The target is the plasmid stabilisation system protein from Cardiobacterium.

Target sequence: MYRIRWRNLATAALEDIAAYIAEDNYYAAMRMVGKIRSATDNMIAFMPWMFPADDNRPDLRICTLARPYLIYYRILEDEYTVEIIDIIHAARGSKR

Starting antibody Fv, numbered sequentially along each chain: VH: EVQLQQSGAELVKPGASVKLSCTASGFISRLSESHWVKQRPEQGLEWIGRISIKKGNTKYDPKFQGKATITADTSSNTAYLQLSSLTSEDTAVYYCARGFTMSYWGQGTTLTVSS VL: DIVLTQSQKFMSTSVGDRVSVTCKASQNVNFFLAWYQQKPGQSPKALIYSAFLRASGVPDRFTGSGSGTDFTLTISNVQSEDLAEYFCQQNYGFPFTFGGGTKLEIK

Predicted structure:
């Protein structure tokens, strides 16, 4: 499995997502954190090539397993590492 | 460099009030959740409360209601802890922590209440 | 209030050993249990959240386990820099509460 490395932007995004959900439901917030971490640690780390590249940035890939959030990552083959770049709400407004 | 910077040490008299500050910079400034934690050597860590920097809504431990007031300034990414009617029991180190999981901590502010 | 009990106040170990710090909650907190490290003279540092998820930059030798009421932080291959106090904290319900701490001493 690939090693997973989190950029500060992605770590901050995860925290912000959790805080937003927790205003209404702490259990739902923690479940979403778990869903995102399962996508990165269990799927992206195992088969990082399974998700499509971004049309505008072909060095980035987009994992859709944690709906409604999109997980942006890149593959550093020389280091056998996946780098989690950002996490963005699919609807939008969340333009990065 | 510290990206979550707290105000300096305070020496105050009983009965006074004090206002401590905690300013986020860099990527930490994106995190809306801000918490305050009290630490005394024999009492360990005590969560005082939290504020949403963006929305201003607060939640407190009932033990600190009336003692502590948490406010924030969104434009400067600063959270504040005001402590009123100070007694020797308020002598402690006060930390701010940022993030839903309290992952980022300031350096702490030592408050000494002495006659 | 949810009380977290760390029955071991002090622990002594050696470099290279494996040590386990325990935390018991007075009621079911599901997986909503975090671990913090505080080195002498320093602020707390997040190690584990959601019982088993390592915070960014935390070495693999730190692992969390448990759910419900019984939780464990395990430090494998203890290093001299692991000299610290370790606290559990629940964020299952308000007010958030901390365990009393476990001081780890390295021989």
């Amino acid at each position: 499995m690939y090693r997973i490395r989190w950029r500060n932007l992605a770590t901050a995004a995860l925290e912000d997502i959790a805080a937003y959900i927790a205003e209404d439901n702490y259990y739902a917030a923690m479940r979403m954190v778990g869903k995102i971490r399962s996508a990165t640690d269990n799927m992206i780390a195992f088969m990082p090539w399974m998700f499509p590249a971004d049309d505008n940035r072909p060095d980035l890939r987009i994992c859709t397993l944690a709906r409604p959030y999109l997980i942006y990552y890149r593959i550093l083959e020389d280091e056998y590492t996946v780098e989690i770049i950002d996490i963005i709400h699919a609807a939008r407004g969340s333009k990065r | 460099e510290v990206q979550l910077q707290q105000s300096g040490a305070e020496l105050v008299k009983p009965g006074a009030s004090v206002k401590l500050s905690c300013t986020a910079s860099g990527f930490i400034s994106r995190l809306s959740e801000s918490h305050w934690v009290k630490q005394r050597p024999e009492q360990g860590l005590e969560w005082i409360g939290r504020i949403s920097i963006k929305k201003g809504n607060t939640k407190y431990d009932p033990k600190f209601q009336g003692k502590a007031t948490i406010t924030a300034d969104t434009s400067s990414n600063t959270a504040y802890l005001q402590l009123s009617s100070l007694t020797s029991e308020d002598t402690a180190v006060y930390y701010c922590a940022r993030g839903f999981t309290m992952s980022y901590w300031g350096q702490g502010t030592t408050l000494t209440v002495s006659s | 209030d949810i009380v977290l009990t760390q029955s071991q106040k002090f622990m002594s170990t050696s470099v290279g050993d494996r040590v386990s710090v325990t935390c018991k909650a007075s009621q079911n907190v599901n997986f909503f249990l975090a671990w913090y490290q505080q080195k002498p003279g320093q602020s707390p540092k997040a190690l584990i959240y959601s019982a088993f998820l390592r915070a960014s930059g935390v070495p693999d030798r730190f692992t969390g386990s448990g759910s419900g009421t019984d939780f464990t932080l395990t430090i494998s291959n203890v290093q001299s820099e692991d000299l610290a106090e370790y606290f559990c904290q629940q964020n299952y319900g308000f007010p958030f509460t901390f365990g009393g701490g476990t001081k780890l001493e390295i021989k």

All structures and effects on binding described here come from computation, not experiment.

## Step 1

Heavy-chain Y104R + light-chain Y49Q replaces a CDR-H3 tyrosine that grazes target Thr11 and a framework tyrosine that lies against target Val33 and hydrogen-bonds to Arg37. The predicted effect is neutral. Arg104 makes no lasting contact, while Gln49 hydrogen-bonds to target Glu15 and heavy-chain Ser52 to Glu23, perhaps offsetting the losses.

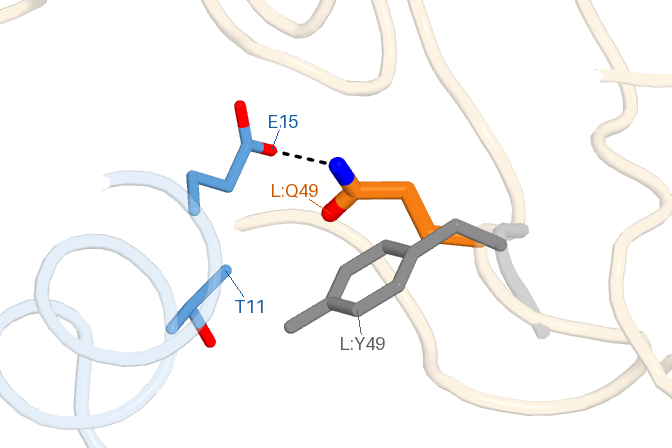
Light-chain Y49Q near target Thr11 and Glu15, with the old side chain gray, the new one orange and target residues blue. Each close-up shows one of several predicted models, with close polar atoms joined by dashes; a bond that most other predictions lack is treated as absent in the text.

## Step 2

Heavy-chain S32D + E33P alters CDR-H1, where Ser32 brushes target Asp16 and Glu33 rests on Ala19. Set against the working design, the variant is predicted to be an equivalent binder. Asp32 meets target Glu23, Pro33 meets Tyr26, and heavy-chain Arg30 gains a salt bridge to Asp16. Placing two acids together may cancel the gains.

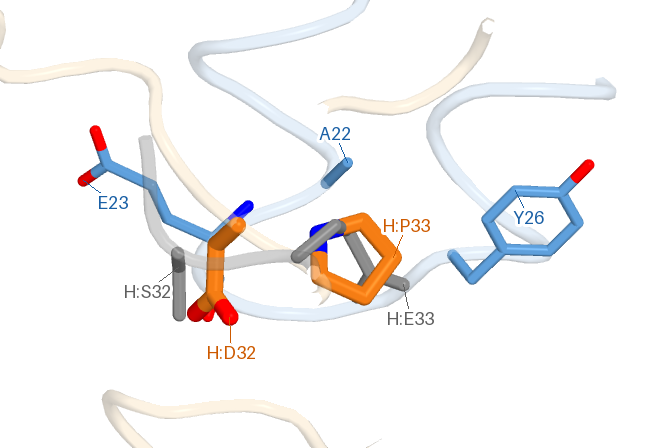
Heavy-chain S32D + E33P with target Ala22, Glu23 and Tyr26.

## Step 3

In heavy-chain R30D + light-chain F32I, the outgoing arginine skims target Leu9 and Asp16, and the CDR-L1 phenylalanine packs against Tyr27 and Met30. The variant is expected to bind about as strongly. Asp30 stays peripheral and Ile32 keeps both contacts, suggesting that an aliphatic side chain can serve here.

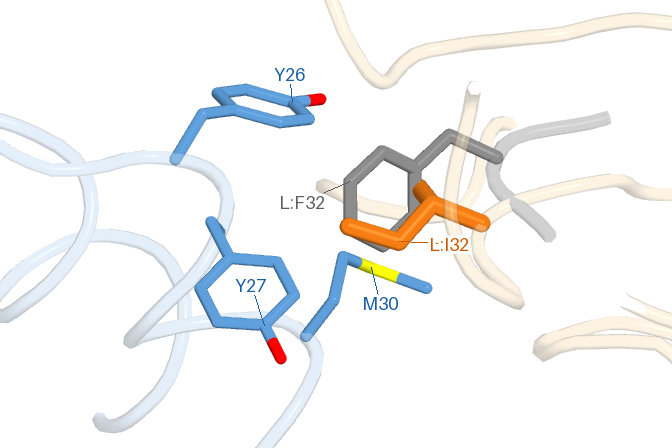
Light-chain F32I with target Tyr26, Tyr27 and Met30.

## Step 4

Heavy-chain S32F + T101S changes the serine near target Asp16 and a CDR-H3 threonine that packs against and hydrogen-bonds to target Glu15. The modelled complex is about as tight as the working design's. Phe32 finds no steady partner. Ser101 retains the backbone and side-chain hydrogen bonds, so threonine's methyl group appears dispensable.

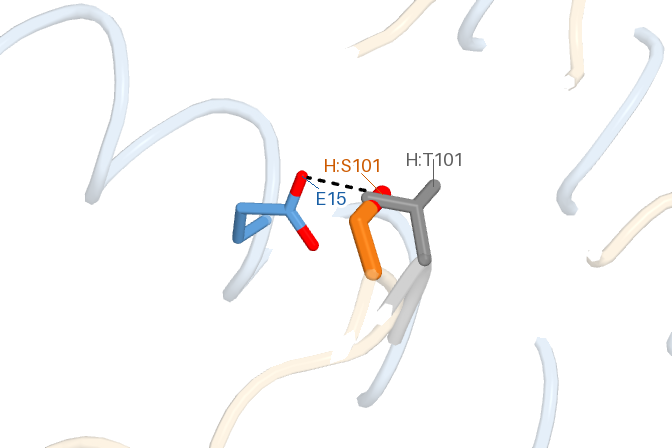
Heavy-chain T101S with target Glu15.

## Step 5

Heavy-chain S32K + F100I revisits Ser32 and replaces the CDR-H3 ring lying against target Ala18, Ala19, Ala22, Tyr26, Ala29 and Met30. This pair is predicted to be neutral. Ile100 reaches only Ala18, Tyr26 and Met30 and loses a backbone hydrogen bond to Glu15. A new salt bridge from Lys32 to target Glu23 may compensate.

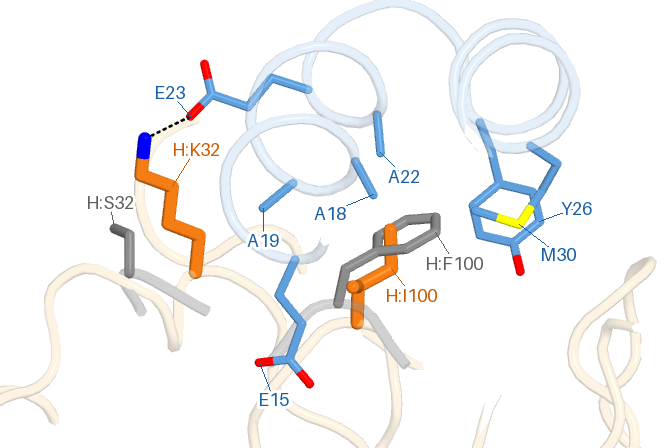
Heavy-chain S32K + F100I with target Ala18, Glu23, Tyr26, Met30 and their neighbors.

## Step 6

Light-chain Y92L + F94I removes two CDR-L3 rings, the first just reaching target Tyr27 and the second lacking steady contact. The variant is computed to match the working design as a binder. Neither replacement engages the target, and there was probably little to lose.

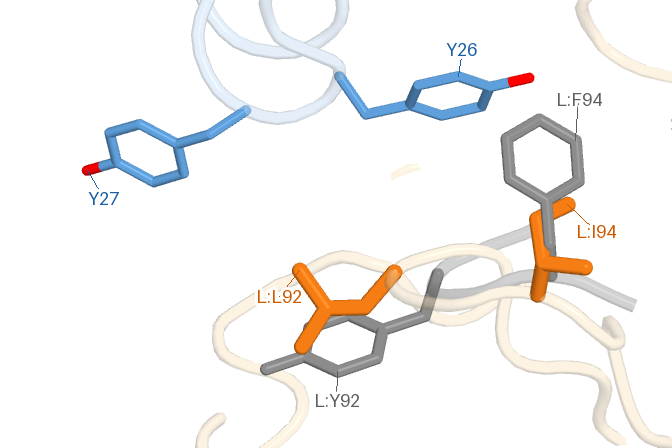
Light-chain Y92L + F94I near target Tyr26 and Tyr27.

## Step 7

Heavy-chain G99T + light-chain N91H changes residues with only glancing contacts, Gly99 with target Glu15 and Asn91 with Tyr26 and Met30. Predicted binding is about as strong as before. Thr99 remains marginal. His91 makes a backbone hydrogen bond to Tyr26, which asparagine also manages in step 4, so histidine may add little.

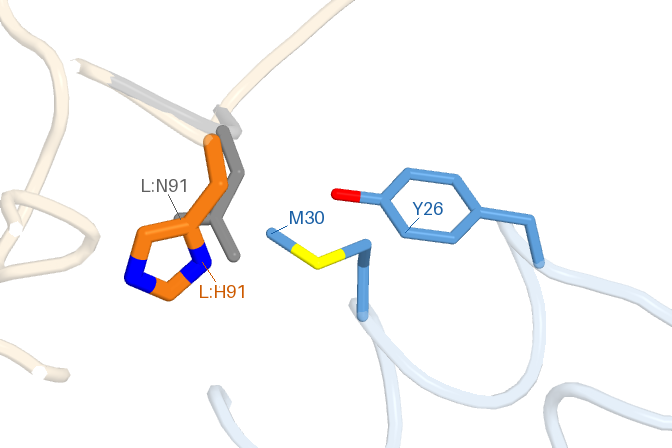
Light-chain N91H with target Tyr26 and Met30.

## Step 8

Heavy-chain E33I + K54R replaces the glutamate on target Ala19 and a CDR-H2 lysine salt-bridged to Asp16. The complex is predicted to be tighter, and the variant becomes the working design. Ile33 keeps the Ala19 contact, Arg54 has no steady partner, and light-chain Asn91 gains a backbone hydrogen bond to target Tyr26. A nonpolar residue plausibly suits alanine better than an acid does, though neither change is tested alone.

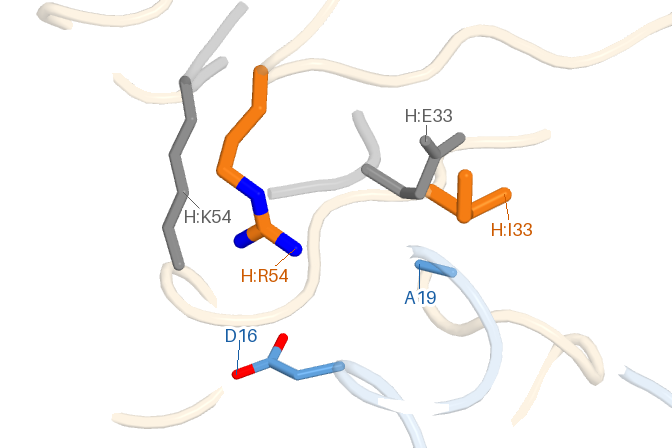
Heavy-chain E33I + K54R with target Asp16 and Ala19.

## Step 9

Heavy-chain K55D + light-chain Y49F changes a lysine resting on target Glu23 and a tyrosine that now lacks steady contact. The prediction is a worse binder. No reliable pose emerges, so new contacts cannot be assigned. Repulsion between Asp55 and target Glu23 and Asp24 is one possible cause.

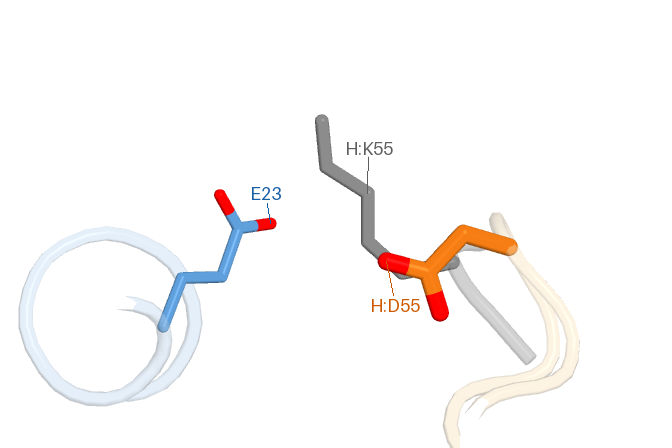
The site of heavy-chain K55D, with target Glu23.

## Step 10

Heavy-chain F100Y + T101R alters both the ring spanning the target's alanine-rich patch and the threonine hydrogen-bonded to target Glu15. Against the working design, the variant is predicted to be a far weaker binder. Its pose is uncertain. An added hydroxyl on a nonpolar surface, or a long arginine where serine and threonine fit, could be responsible.

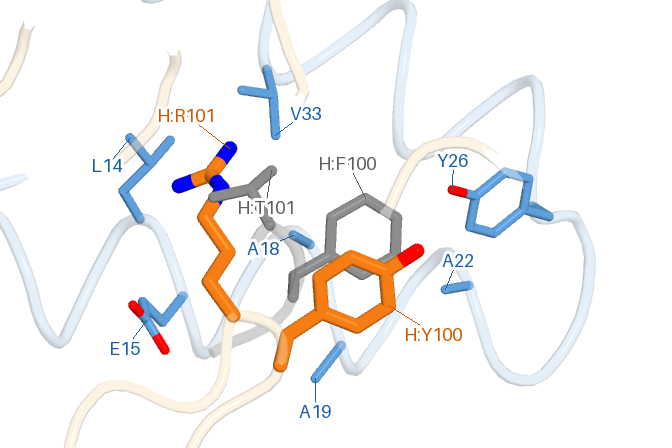
The sites of heavy-chain F100Y + T101R, with target Glu15, Ala18, Ala22, Tyr26 and their neighbors.

## Step 11

Heavy-chain S29Y + light-chain Y92F replaces a CDR-H1 serine with no steady contact and a tyrosine now grazing target Tyr26. The variant is expected to bind much more strongly and is carried forward. Tyr29 packs against target Asp16 and Tyr20, Phe92 against Met30, and heavy-chain Arg30 gains hydrogen bonds to Ala12 and Asp16. The rings probably bury more helical surface, but their contributions cannot be separated.

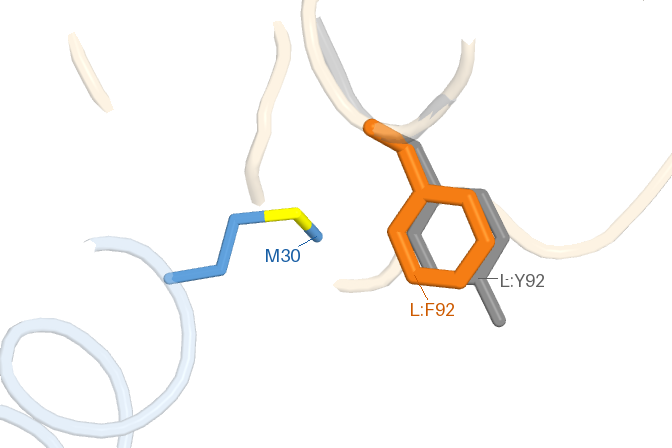
Light-chain Y92F with target Met30.

## Step 12

Heavy-chain Y29T + light-chain F31L removes the ring on target Asp16 and Tyr20 and a CDR-L1 ring covering Val33, Gly34 and Arg37. The modelled complex is much looser than the working design's. Neither replacement holds a contact, and heavy-chain Arg30 loses its recent gains. Smaller side chains apparently cannot span these gaps.

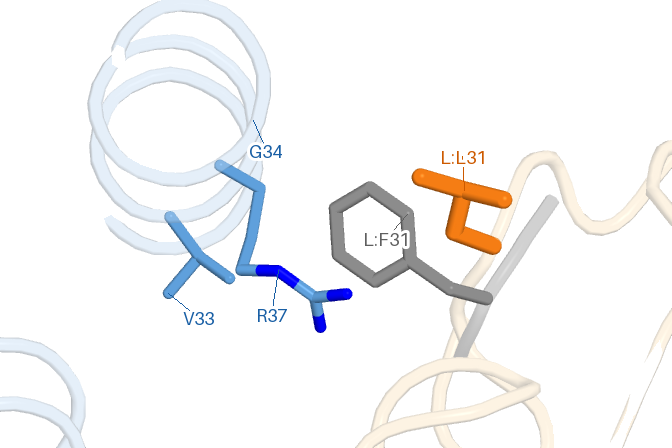
Light-chain F31L with target Val33, Gly34 and Arg37.

## Step 13

Heavy-chain R30T + T101S changes an arginine that touches target Ala12 and Glu15 and salt-bridges Asp16, along with the threonine on Glu15. The prediction is a better binder, and both changes are kept. Thr30 hydrogen-bonds to Asp16 and Ser101 to Glu15, each through backbone and side chain. Short hydroxyl residues may seat the loops well against these acids, although T101S brings no gain in the step 4 pairing.

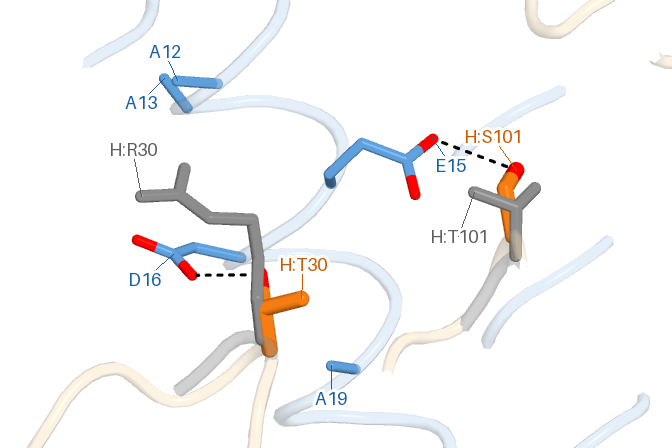
Heavy-chain R30T + T101S with target Ala12, Glu15, Asp16 and their neighbors.

## Step 14

Heavy-chain S52L + light-chain F92W enlarges a CDR-H2 serine touching target Glu23 and the ring on Met30. Relative to the working design, the variant is computed to be a far weaker binder. Leu52 packs against Ala22 and Glu23, and Trp92 stays on Met30. However, heavy-chain Thr30 and Asn57 each lose a hydrogen bond and Ile33 leaves target Glu23, suggesting that bulk displaces the loops.

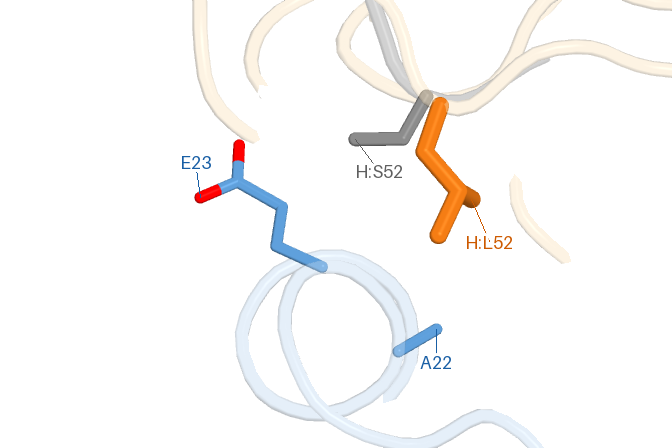
Heavy-chain S52L with target Ala22 and Glu23.

## Step 15

Heavy-chain S32R + light-chain F52S replaces a serine now hydrogen-bonded to target Glu23 and a CDR-L2 ring against Trp6 and Arg37. The variant is predicted to bind more strongly and becomes the working design. Arg32 salt-bridges Glu23, while light-chain Ser52 only skims Arg37 and neighboring Ser50 gains a hydrogen bond to it. Charge pairing may help, but the similar bridge in step 5 accompanies no net gain, and the serine could contribute too.

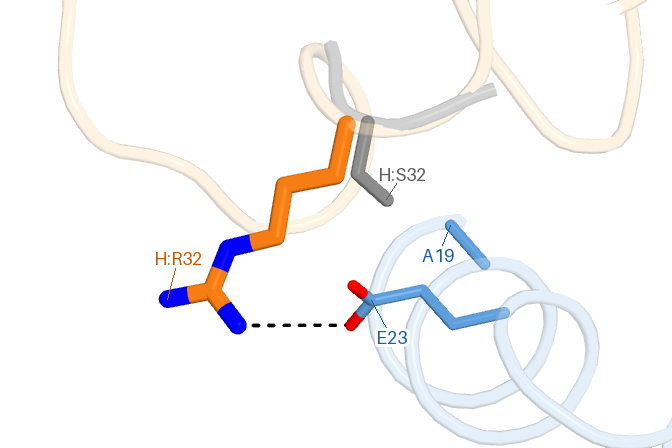
Heavy-chain S32R with target Ala19 and Glu23.

## Step 16

Heavy-chain T30N + light-chain R54V changes the threonine bonded to target Asp16 and a CDR-L2 arginine at the fringe of Asn8 and Thr11. The complex is expected to be about as tight as before. Asn30 keeps the backbone hydrogen bond and packs against Glu15, Asp16 and Ala19, perhaps making up for the lost side-chain bond. Val54 remains peripheral.

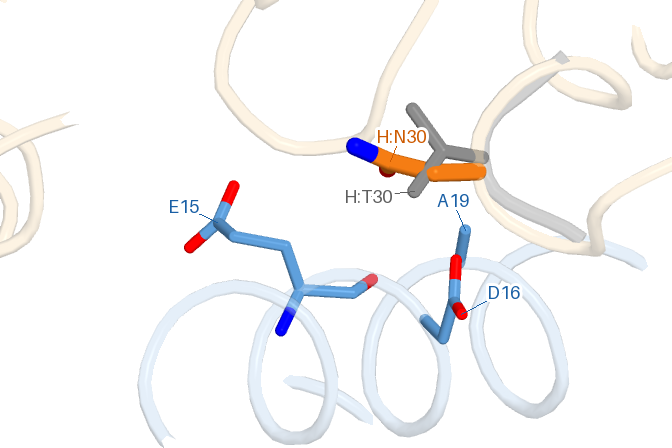
Heavy-chain T30N with target Glu15, Asp16 and Ala19.

## Step 17

Heavy-chain I33Y + light-chain S50Y replaces the isoleucine on target Ala19, Ala22 and Glu23 and the serine bonded to Arg37. The prediction is a much worse binder. Tyr33 hydrogen-bonds to the target backbone at Ala22 and Glu23, and Tyr50 reaches Leu14, Glu15 and Val33. Yet heavy-chain Tyr29 loses its packing and Thr30 its backbone bond, so the new rings probably pry CDR-H1 away.

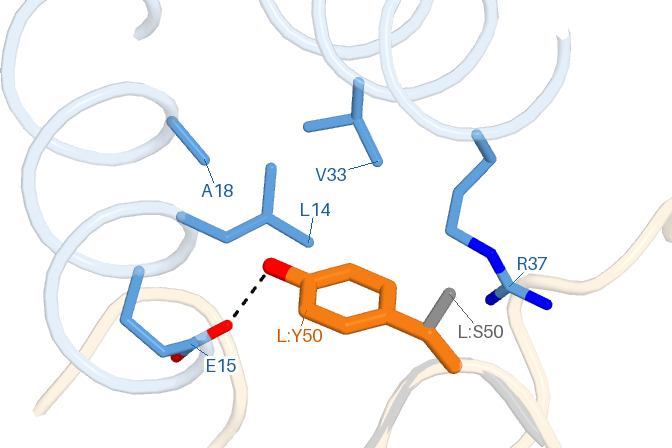
Light-chain S50Y with target Leu14, Glu15, Ala18, Val33 and Arg37.

## Step 18

Heavy-chain T30S + S52D alters the threonine bonded to target Asp16 and a serine that hydrogen-bonds to the backbone of target Glu23. Set against the working design, the variant is predicted to be a far weaker binder. Ser30 preserves both hydrogen bonds, but Asp52 makes only glancing contact, and heavy-chain Phe100 slips off target Met30 and Val33. Repulsion between Asp52 and Glu23 is the likelier cause.

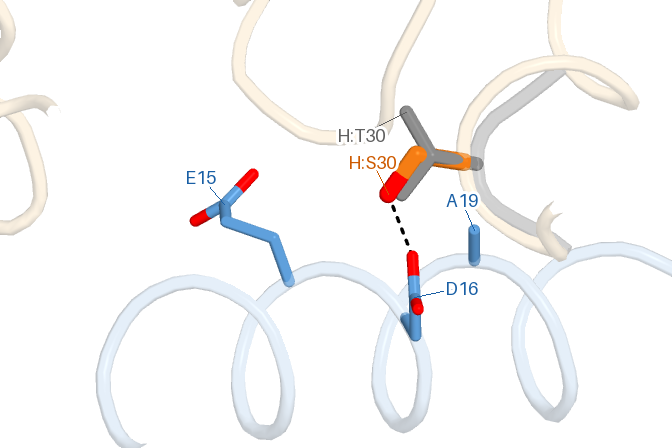
Heavy-chain T30S with target Glu15, Asp16 and Ala19.

## Final design and target preferences

The best design comes from step 15 and is predicted to bind far better than the start, with a confidently modelled interface. It carries heavy-chain S29Y + R30T + S32R + E33I + K54R + T101S and light-chain F52S + Y92F.

Final sequence: VH: EVQLQQSGAELVKPGASVKLSCTASGFIYTLRISHWVKQRPEQGLEWIGRISIRKGNTKYDPKFQGKATITADTSSNTAYLQLSSLTSEDTAVYYCARGFSMSYWGQGTTLTVSS VL: DIVLTQSQKFMSTSVGDRVSVTCKASQNVNFFLAWYQQKPGQSPKALIYSASLRASGVPDRFTGSGSGTDFTLTISNVQSEDLAEYFCQQNFGFPFTFGGGTKLEIK

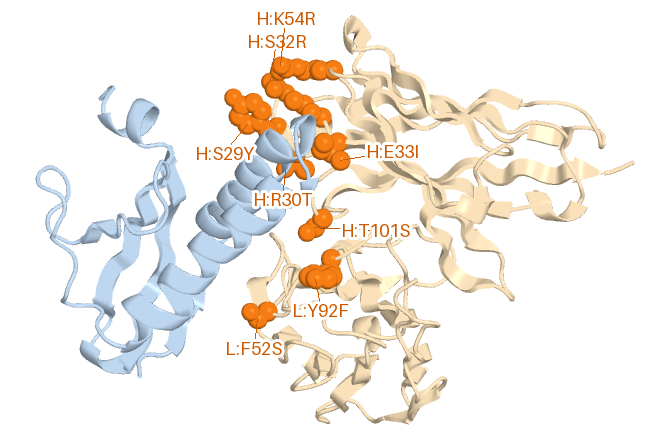
The final complex, with the target pale blue, the binder pale orange and side chains that differ from the start as orange spheres.

The predictions favor nonpolar cover for the target's helical face, though every inference rests on paired changes. Heavy-chain Phe100 spans target Ala18, Ala19, Tyr26, Ala29, Met30 and Val33, with heavy-chain Ile33 on Ala19 and Ala22, and Tyr29 on Asp16 and Tyr20. Light-chain phenylalanines 31, 32, 92, 94 and 96 cover target Tyr26, Met30, Val33 and Arg37.

The target's acids appear to suit hydrogen-bond donors and positive charges: small polar residues at heavy-chain 30 and 101 for Asp16 and Glu15, and heavy-chain Arg32 and Lys55 for Glu23 and Asp24. Serines at heavy-chain 52 and light-chain 50 fit against target Glu23 and Arg37, respectively.

The predictions disfavor variants with acids at heavy-chain 52 or 55, added bulk at heavy-chain 33, 52, 100 and 101 or light-chain 50 and 92, or loss of the rings at heavy-chain 29 and light-chain 31. New contacts seem worthwhile only when the existing ones stay in place.